# Fitting a minibinder to a helix-turn-helix protein

The target is an HTH cro/C1-type domain-containing protein from Eubacteriales, and the sequence used here may represent just one domain of it. Helix-turn-helix domains of this family commonly bind DNA.

Target sequence: MGVSNKIKVLLILHNKKTADLAPCLDISVQGVRNKFTRNSFSADDLIKIADFLDCELAFILSDTQRISLALSDLRQDAKKSTDEKE

The site centres on the target's first helix, where hydrophobic Val9, Leu11, Ile12 and Leu13 sit beside positively charged Lys8. It continues through the loop carrying Asn15 and Lys17 to Thr18 and a nearby helix.

Starting design, a 94-residue minibinder: SDEELKELIRLIYREAAEAAGLEEVPFFDEEFEVYEPFAPVEDEESKAILKAMKEIAKRELRKTKSEKIKRLLLDILVVLFDIFDAAEEEEEED

Structure prediction before any mutation:
Amino acid sequence: MGVSNKIKVLLILHNKKTADLAPCLDISVQGVRNKFTRNSFSADDLIKIADFLDCELAFILSDTQRISLALSDLRQDAKKSTDEKE
Amino acid sequence: SDEELKELIRLIYREAAEAAGLEEVPFFDEEFEVYEPFAPVEDEESKAILKAMKEIAKRELRKTKSEKIKRLLLDILVVLFDIFDAAEEEEEED
């Protein structure tokens, strides 16, 4: 089972559909479909999806160690309109 | 693994029909399963059963300790997602 299929599982478990990812990823619905078809979700996409679904995305090293990925780890140039203000 | 997937789908479907208060239908015979993953879901009874199947698969995924059963359940959830998503795609039109 690939990454795209695991994303489908996450979506259905949270009662979400393909169209719900469009605003989450700031792309068109067709853009989301293309990502599913091409299996082209990026690390930034996964971070956004995890936040959207209120899930923790993490590398689990041991019972006591994990490295989480969060919105603060997104690329700095992924902003809406002006990047100098907020 | 194909026969195991079909058997698990049948078990989940049967429980879903009972939970939705509907009569069990021979919806998953051997012929129908060849085309069933993308069959149109138009009536409210079928929609209710599919919705219940999702909840049952979600419950069973939490309970199972078998990696084999877990993988089958994830495959079922992908199929269910594609069915629900295909209904939305038809509304959008090309």

The binder met this site mainly with its third helix, from Leu74 to Glu88, while Lys54 and Lys58 reached over from its second helix. Each step applied one or more edits to the best design so far and was judged against it. All structures and binding effects here are computational predictions, with no experimental measurements behind them.

## Helix 3 along the target's first helix and Arg33

The first step, E89K, ranked better. Near the end of the binder's third helix, Glu89 had only grazed the target's Arg33, whereas Lys89 packed against it. Binder Phe81 also gained contact with target Phe36, while binder Asp85 lost its hydrogen bond to the backbone of target Thr18. Lysine beside arginine is no obvious charge match, so the benefit may have come from packing by its long side chain or from a small shift in the helix. E89K was carried forward.

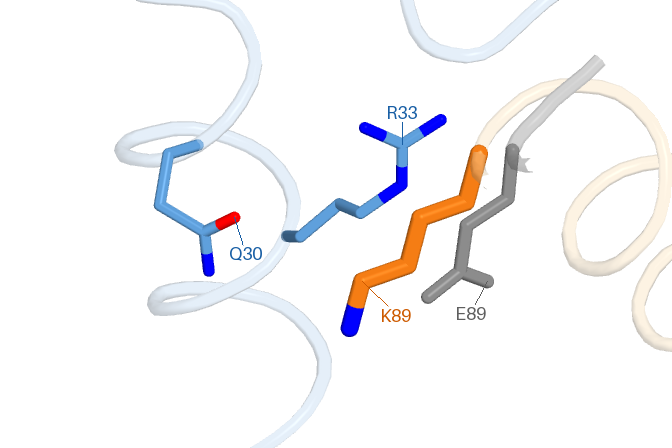
E89K near target Gln30 and Arg33, with the old side chain in gray, the new one in orange and target residues in blue. Here and below, any dashes link polar atoms that lie close in one sampled model; the text goes by what most predictions agree on, which may be fewer bonds.

F81Y/D82E underperformed in silico. In the middle of helix 3, Phe81 had nestled among target Lys8, Leu11, Ile12 and Phe36. Tyrosine hydrogen-bonded to Thr18 but lost Phe36, while Glu82 preserved the salt bridge that Asp82 had made with Lys8. A hydroxyl may be unwelcome in this largely hydrophobic spot, though either edit could have been responsible.

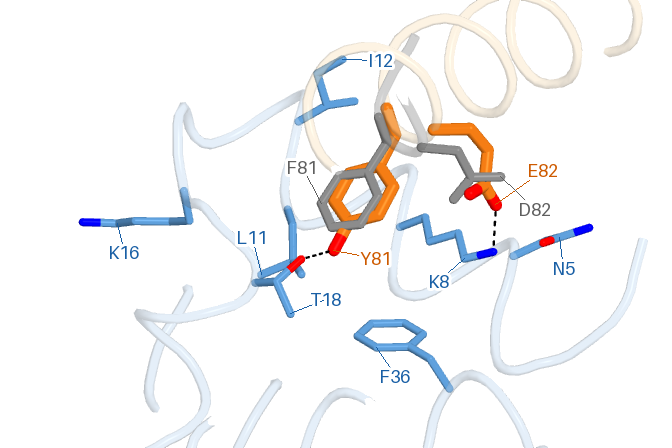
F81Y/D82E with target residues including Lys8, Leu11, Ile12, Thr18 and Phe36.

F81H, tried alone, ranked far worse. Histidine also hydrogen-bonded to target Thr18, but of phenylalanine's packing partners it retained only Lys8. The smaller, more polar ring apparently could not cover Leu11, Ile12 and Phe36, and the hydrogen bond was poor compensation.

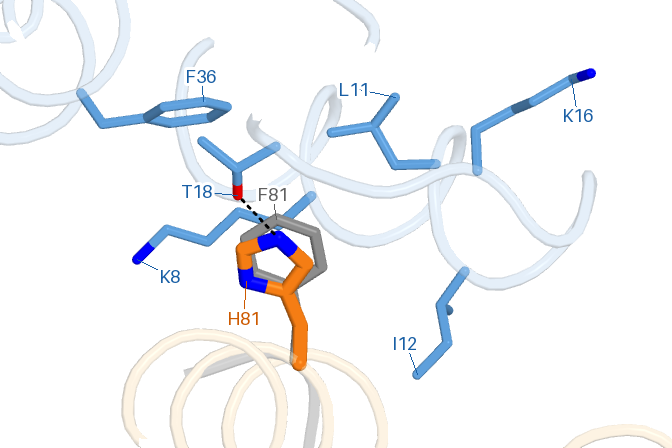
F81H with target Lys8, Leu11, Ile12, Lys16, Thr18 and Phe36.

L74M/E88Y left the ranking about where it was. At one end of helix 3's contact strip, Met74 kept leucine's contacts with target Met1 and Val9 and extended to Lys6. Toward the other end, Tyr88 lay against target Lys17 as glutamate had. Binder Phe81 lost touch with Phe36, which may have offset any gain. Neither edit was kept.

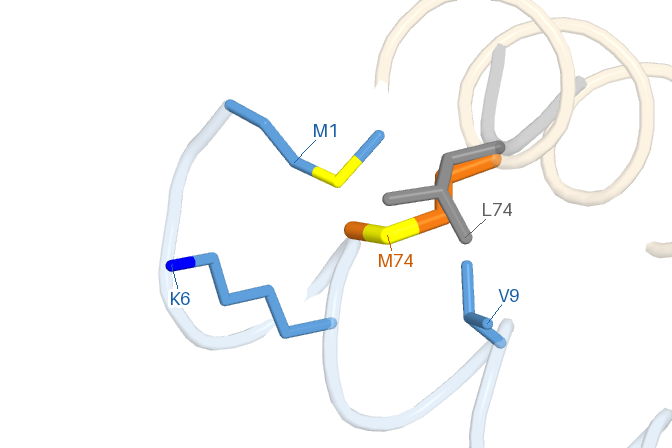
L74M with target Met1, Lys6 and Val9.

With D82K/D85E, the design ranked far worse, and no reliable bound arrangement was predicted. Binder Asp82 had paired with target Lys8, while Asp85 by now held both Thr18, through a hydrogen bond, and Arg33, through a salt bridge. A lysine facing Lys8 could plausibly repel it, but the simultaneous lengthening at 85 prevents a clean verdict.

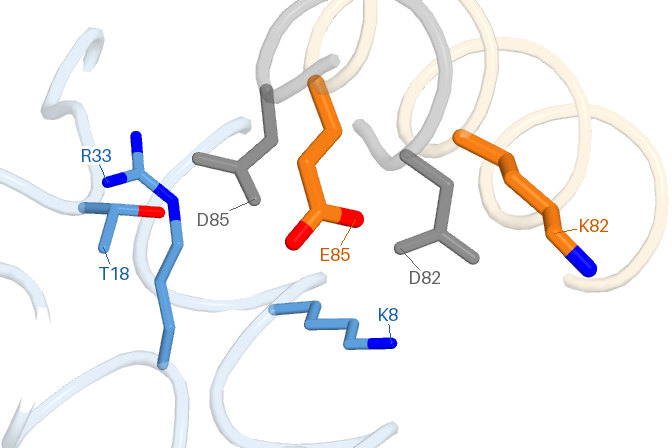
D82K/D85E laid onto the earlier design's pose, with target Lys8, Thr18 and Arg33.

L74F made little difference in silico. Phenylalanine rested on target Met1 and Val9, just as leucine had. This edge of the interface seemed to have room for a larger hydrophobic group without rewarding it, and Leu74 stayed.

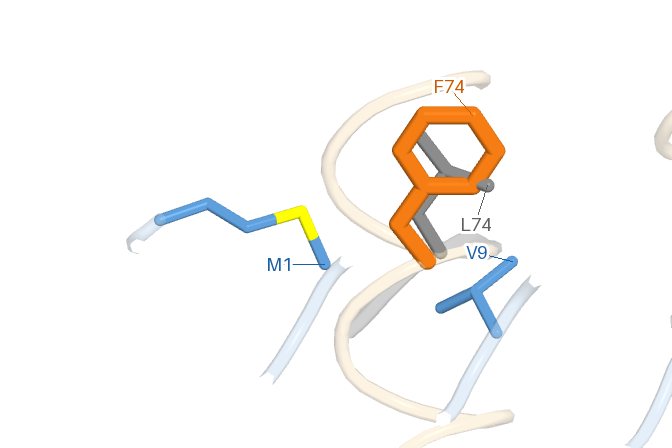
L74F with target Met1 and Val9.

L74M/E88D was predicted to strengthen binding. Met74 again added target Lys6 to its neighbours, and Asp88 both packed on target Lys17 and formed a salt bridge that Glu88 had not. Since L74M had brought no net gain alongside Tyr88, the comparison favors aspartate at 88, perhaps because its short side chain places the charge well. Methionine's own contribution was not isolated. Both edits joined E89K in the best design so far.

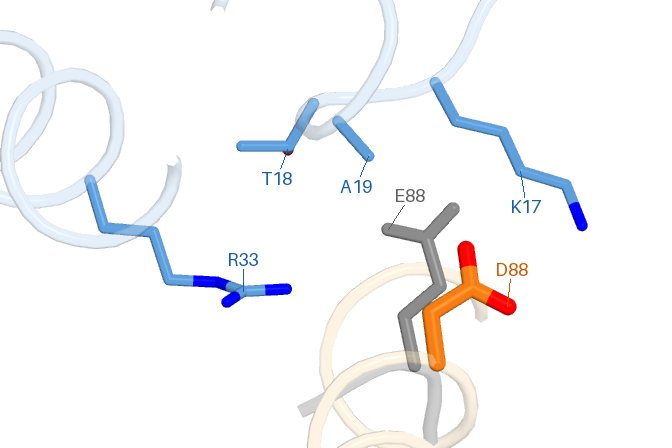
E88D with target Lys17, Thr18, Ala19 and Arg33.

## Around the target's Thr18 and Ile12

L80M/D85A ranked worse. Binder position 80 only brushed target Ile12, whether as leucine or methionine. Alanine at 85 gave up the hydrogen bond to target Thr18 and the salt bridge to Arg33, and binder Phe81 slipped off Ile12. Removing the carboxylate is the likelier cause, although the edits were not separated.

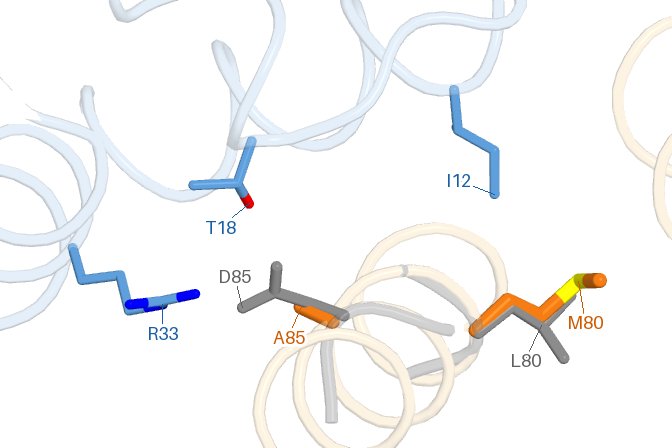
L80M/D85A with target Ile12, Thr18 and Arg33.

F84Y/D85S underperformed by a wide margin. Tyr84 still packed on target Ile12, as Phe84 had, but Ser85 hardly reached Thr18 and had no link to Arg33. Binder Phe81 also lost Phe36. Serine's hydroxyl did not stand in for aspartate's longer, charged side chain, though the added hydroxyl at 84 may have cost something too.

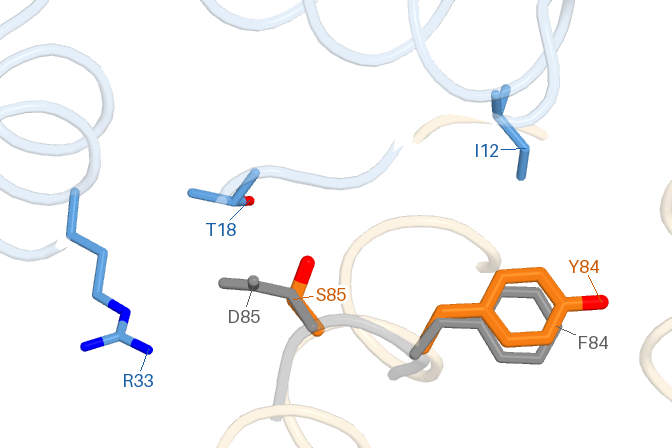
F84Y/D85S with target Ile12, Thr18 and Arg33.

## Helix 2 and the target's Leu13 and Asn15

K58R ranked about the same. From the binder's second helix, Lys58 had packed on target Leu13 and hydrogen-bonded to Asn15. Arginine did both and added hydrogen bonds to the backbone of Ile12 and Leu13. Elsewhere, binder Lys54 bonded to Asn15 and Val78 touched Lys8. The contacts do not explain why this richer network brought no gain, and lysine was retained.

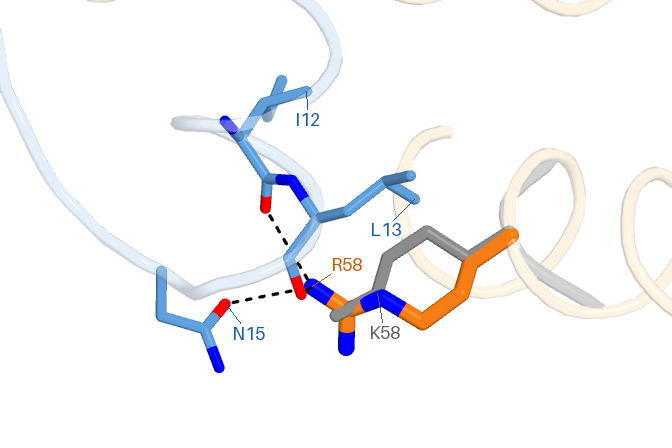
K58R with target Ile12, Leu13 and Asn15.

The pair K58N/D82S ranked far worse and yielded no trustworthy complex. Asparagine may be too short to reach target Leu13 and Asn15 as Lys58 did, and serine lacks both the charge and the reach of Asp82 toward Lys8. With separate parts of the interface altered together, neither edit can be singled out.

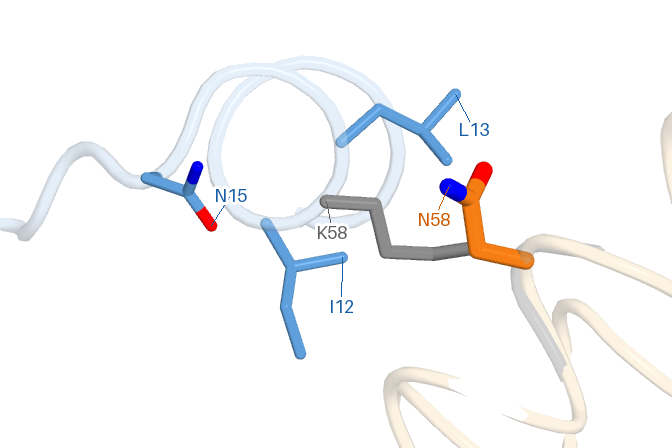
K58N laid onto the earlier design's pose, with target Ile12, Leu13 and Asn15.

## The face of helix 3 and a binder loop

D85Y was predicted to weaken binding greatly. Tyrosine packed against target Thr18 and Arg33 but made neither of aspartate's polar interactions, and binder Phe81 lost Phe36. This single edit showed that position 85 matters in its own right. Filling the space was apparently no substitute for a well-placed carboxylate.

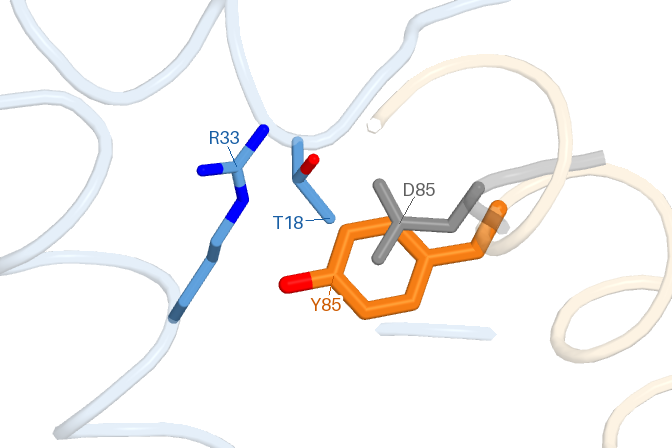
D85Y with target Thr18 and Arg33.

For L77F, the ranking was essentially unchanged. Leu77 sat on target Val9 and Ile12, and phenylalanine spread onto Leu13 as well, while binder Lys54 gained a hydrogen bond to Asn15. Leucine probably covered this hydrophobic patch well enough already, and it remained in place.

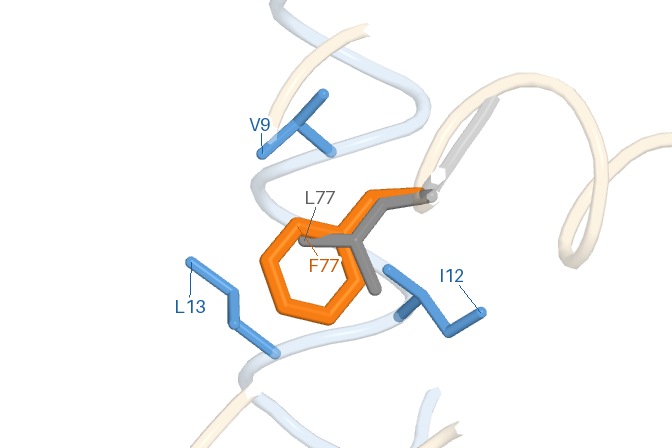
L77F with target Val9, Ile12 and Leu13.

P37V also ranked level with the best design so far. This position lies in a binder loop, and neither proline nor valine made lasting contact with the target. That fits the neutral outcome, and the edit was not kept.

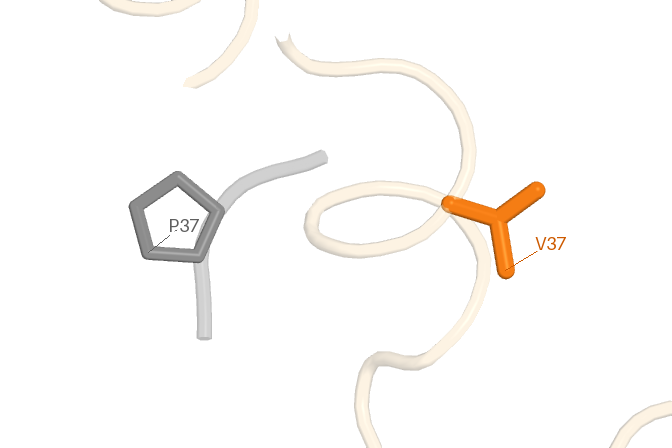
P37V with the old binder laid onto the new pose and no target residue close enough to be drawn.

D82N had no clear effect on predicted binding. The salt bridge from binder Asp82 to target Lys8 became a hydrogen bond from asparagine, which has nearly the same shape. A negative charge therefore seemed dispensable here, provided the side chain could still engage Lys8. Asp82 was retained.

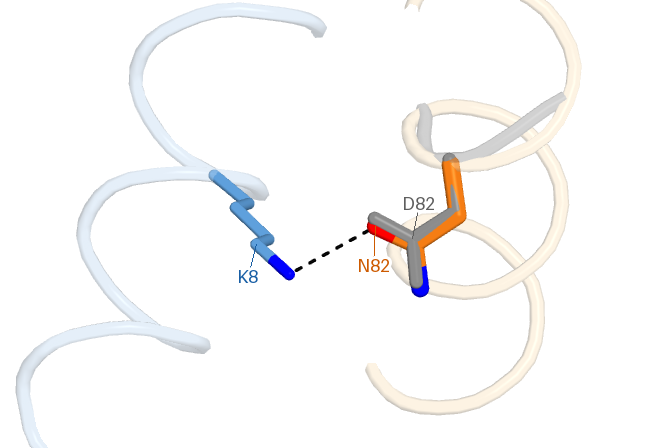
D82N with target Lys8.

L80F/D85E underperformed in silico. Phe80 only skimmed target Ile12, like leucine before it. Glu85 hydrogen-bonded to the side chain and backbone of target Thr18 but lost the salt bridge to Arg33. Binder Phe81, Phe84 and Lys89 came away from Phe36, Ile12 and Arg33 respectively, although Lys58 gained a bond to the Ile12 backbone and Asp75 touched Met1. This suggests a shifted helix, which either larger side chain could have caused.

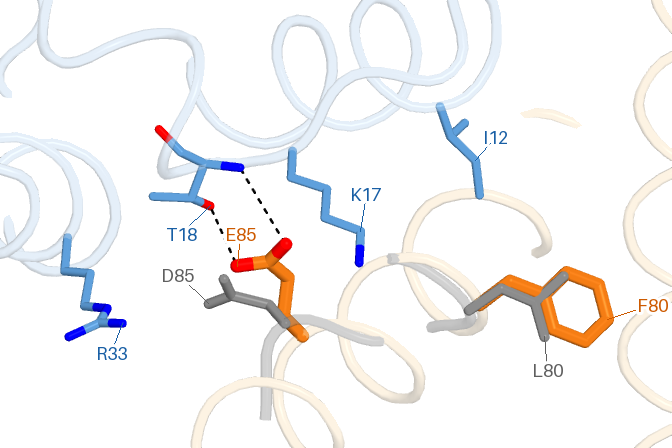
L80F/D85E with target Ile12, Lys17, Thr18 and Arg33.

L80E ranked far worse, with no dependable binding arrangement. Binder Leu80 had made only glancing contact with target Ile12, so lost target contacts hardly explain the result. The leucine may help pack the binder's own helices, or a charge may be poorly tolerated so near the hydrophobic patch. Leu80 stayed.

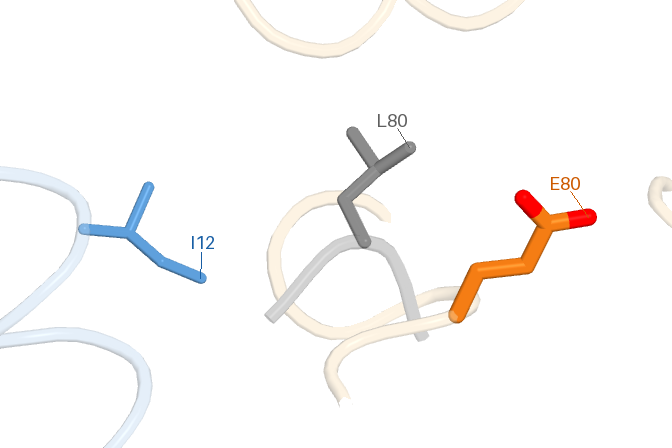
L80E with target Ile12.

## What this target wants from a binder

The best design overall carried L74M/E88D/E89K. It ranked far better than the starting design, and its interface was predicted with confidence.

Final design: SDEELKELIRLIYREAAEAAGLEEVPFFDEEFEVYEPFAPVEDEESKAILKAMKEIAKRELRKTKSEKIKRLLMDILVVLFDIFDAADKEEEED

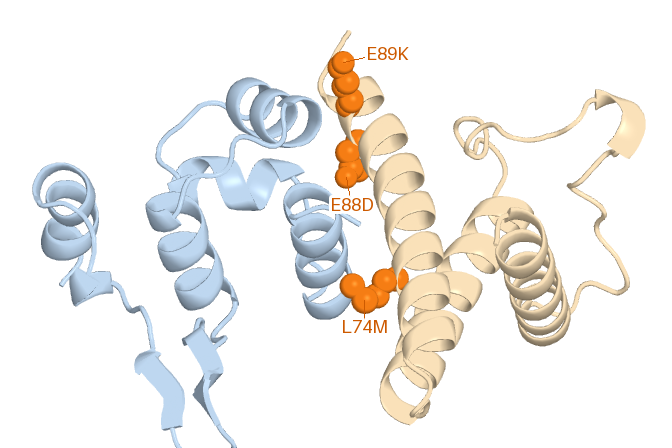
The final complex, with the target in pale blue, the binder in pale orange and the side chains that differ from the start as orange spheres.

The predictions favor a helix that lays a hydrophobic strip along the target's first helix. At its centre is binder Phe81, against target Lys8, Leu11, Ile12 and Phe36, flanked by Leu77 and Phe84 on Ile12. Positions 74 and 77 accepted phenylalanine without benefit. From helix 2, Lys54 and Leu61 add packing on Ile12 and Leu13, and either lysine or arginine at 58 can reach Leu13 and Asn15.

Beside that strip, the predictions favor short polar side chains facing the target's positive charges. Binder Asp85 links Thr18 and Arg33, and every variant that replaced it ranked lower. Asp88 pairs with Lys17, and either aspartate or asparagine at 82 serves Lys8. Lysine was preferred to glutamate at 89, where it packs on Arg33, while binder Glu92 gives that arginine another salt bridge.

The predictions argue against a more polar ring at 81, replacing Asp85, or putting an acid at 80, where leucine remained the safest choice. Lysine or serine at 82, asparagine at 58 and tyrosine at 84 also deserve caution, though each was tried only alongside another edit.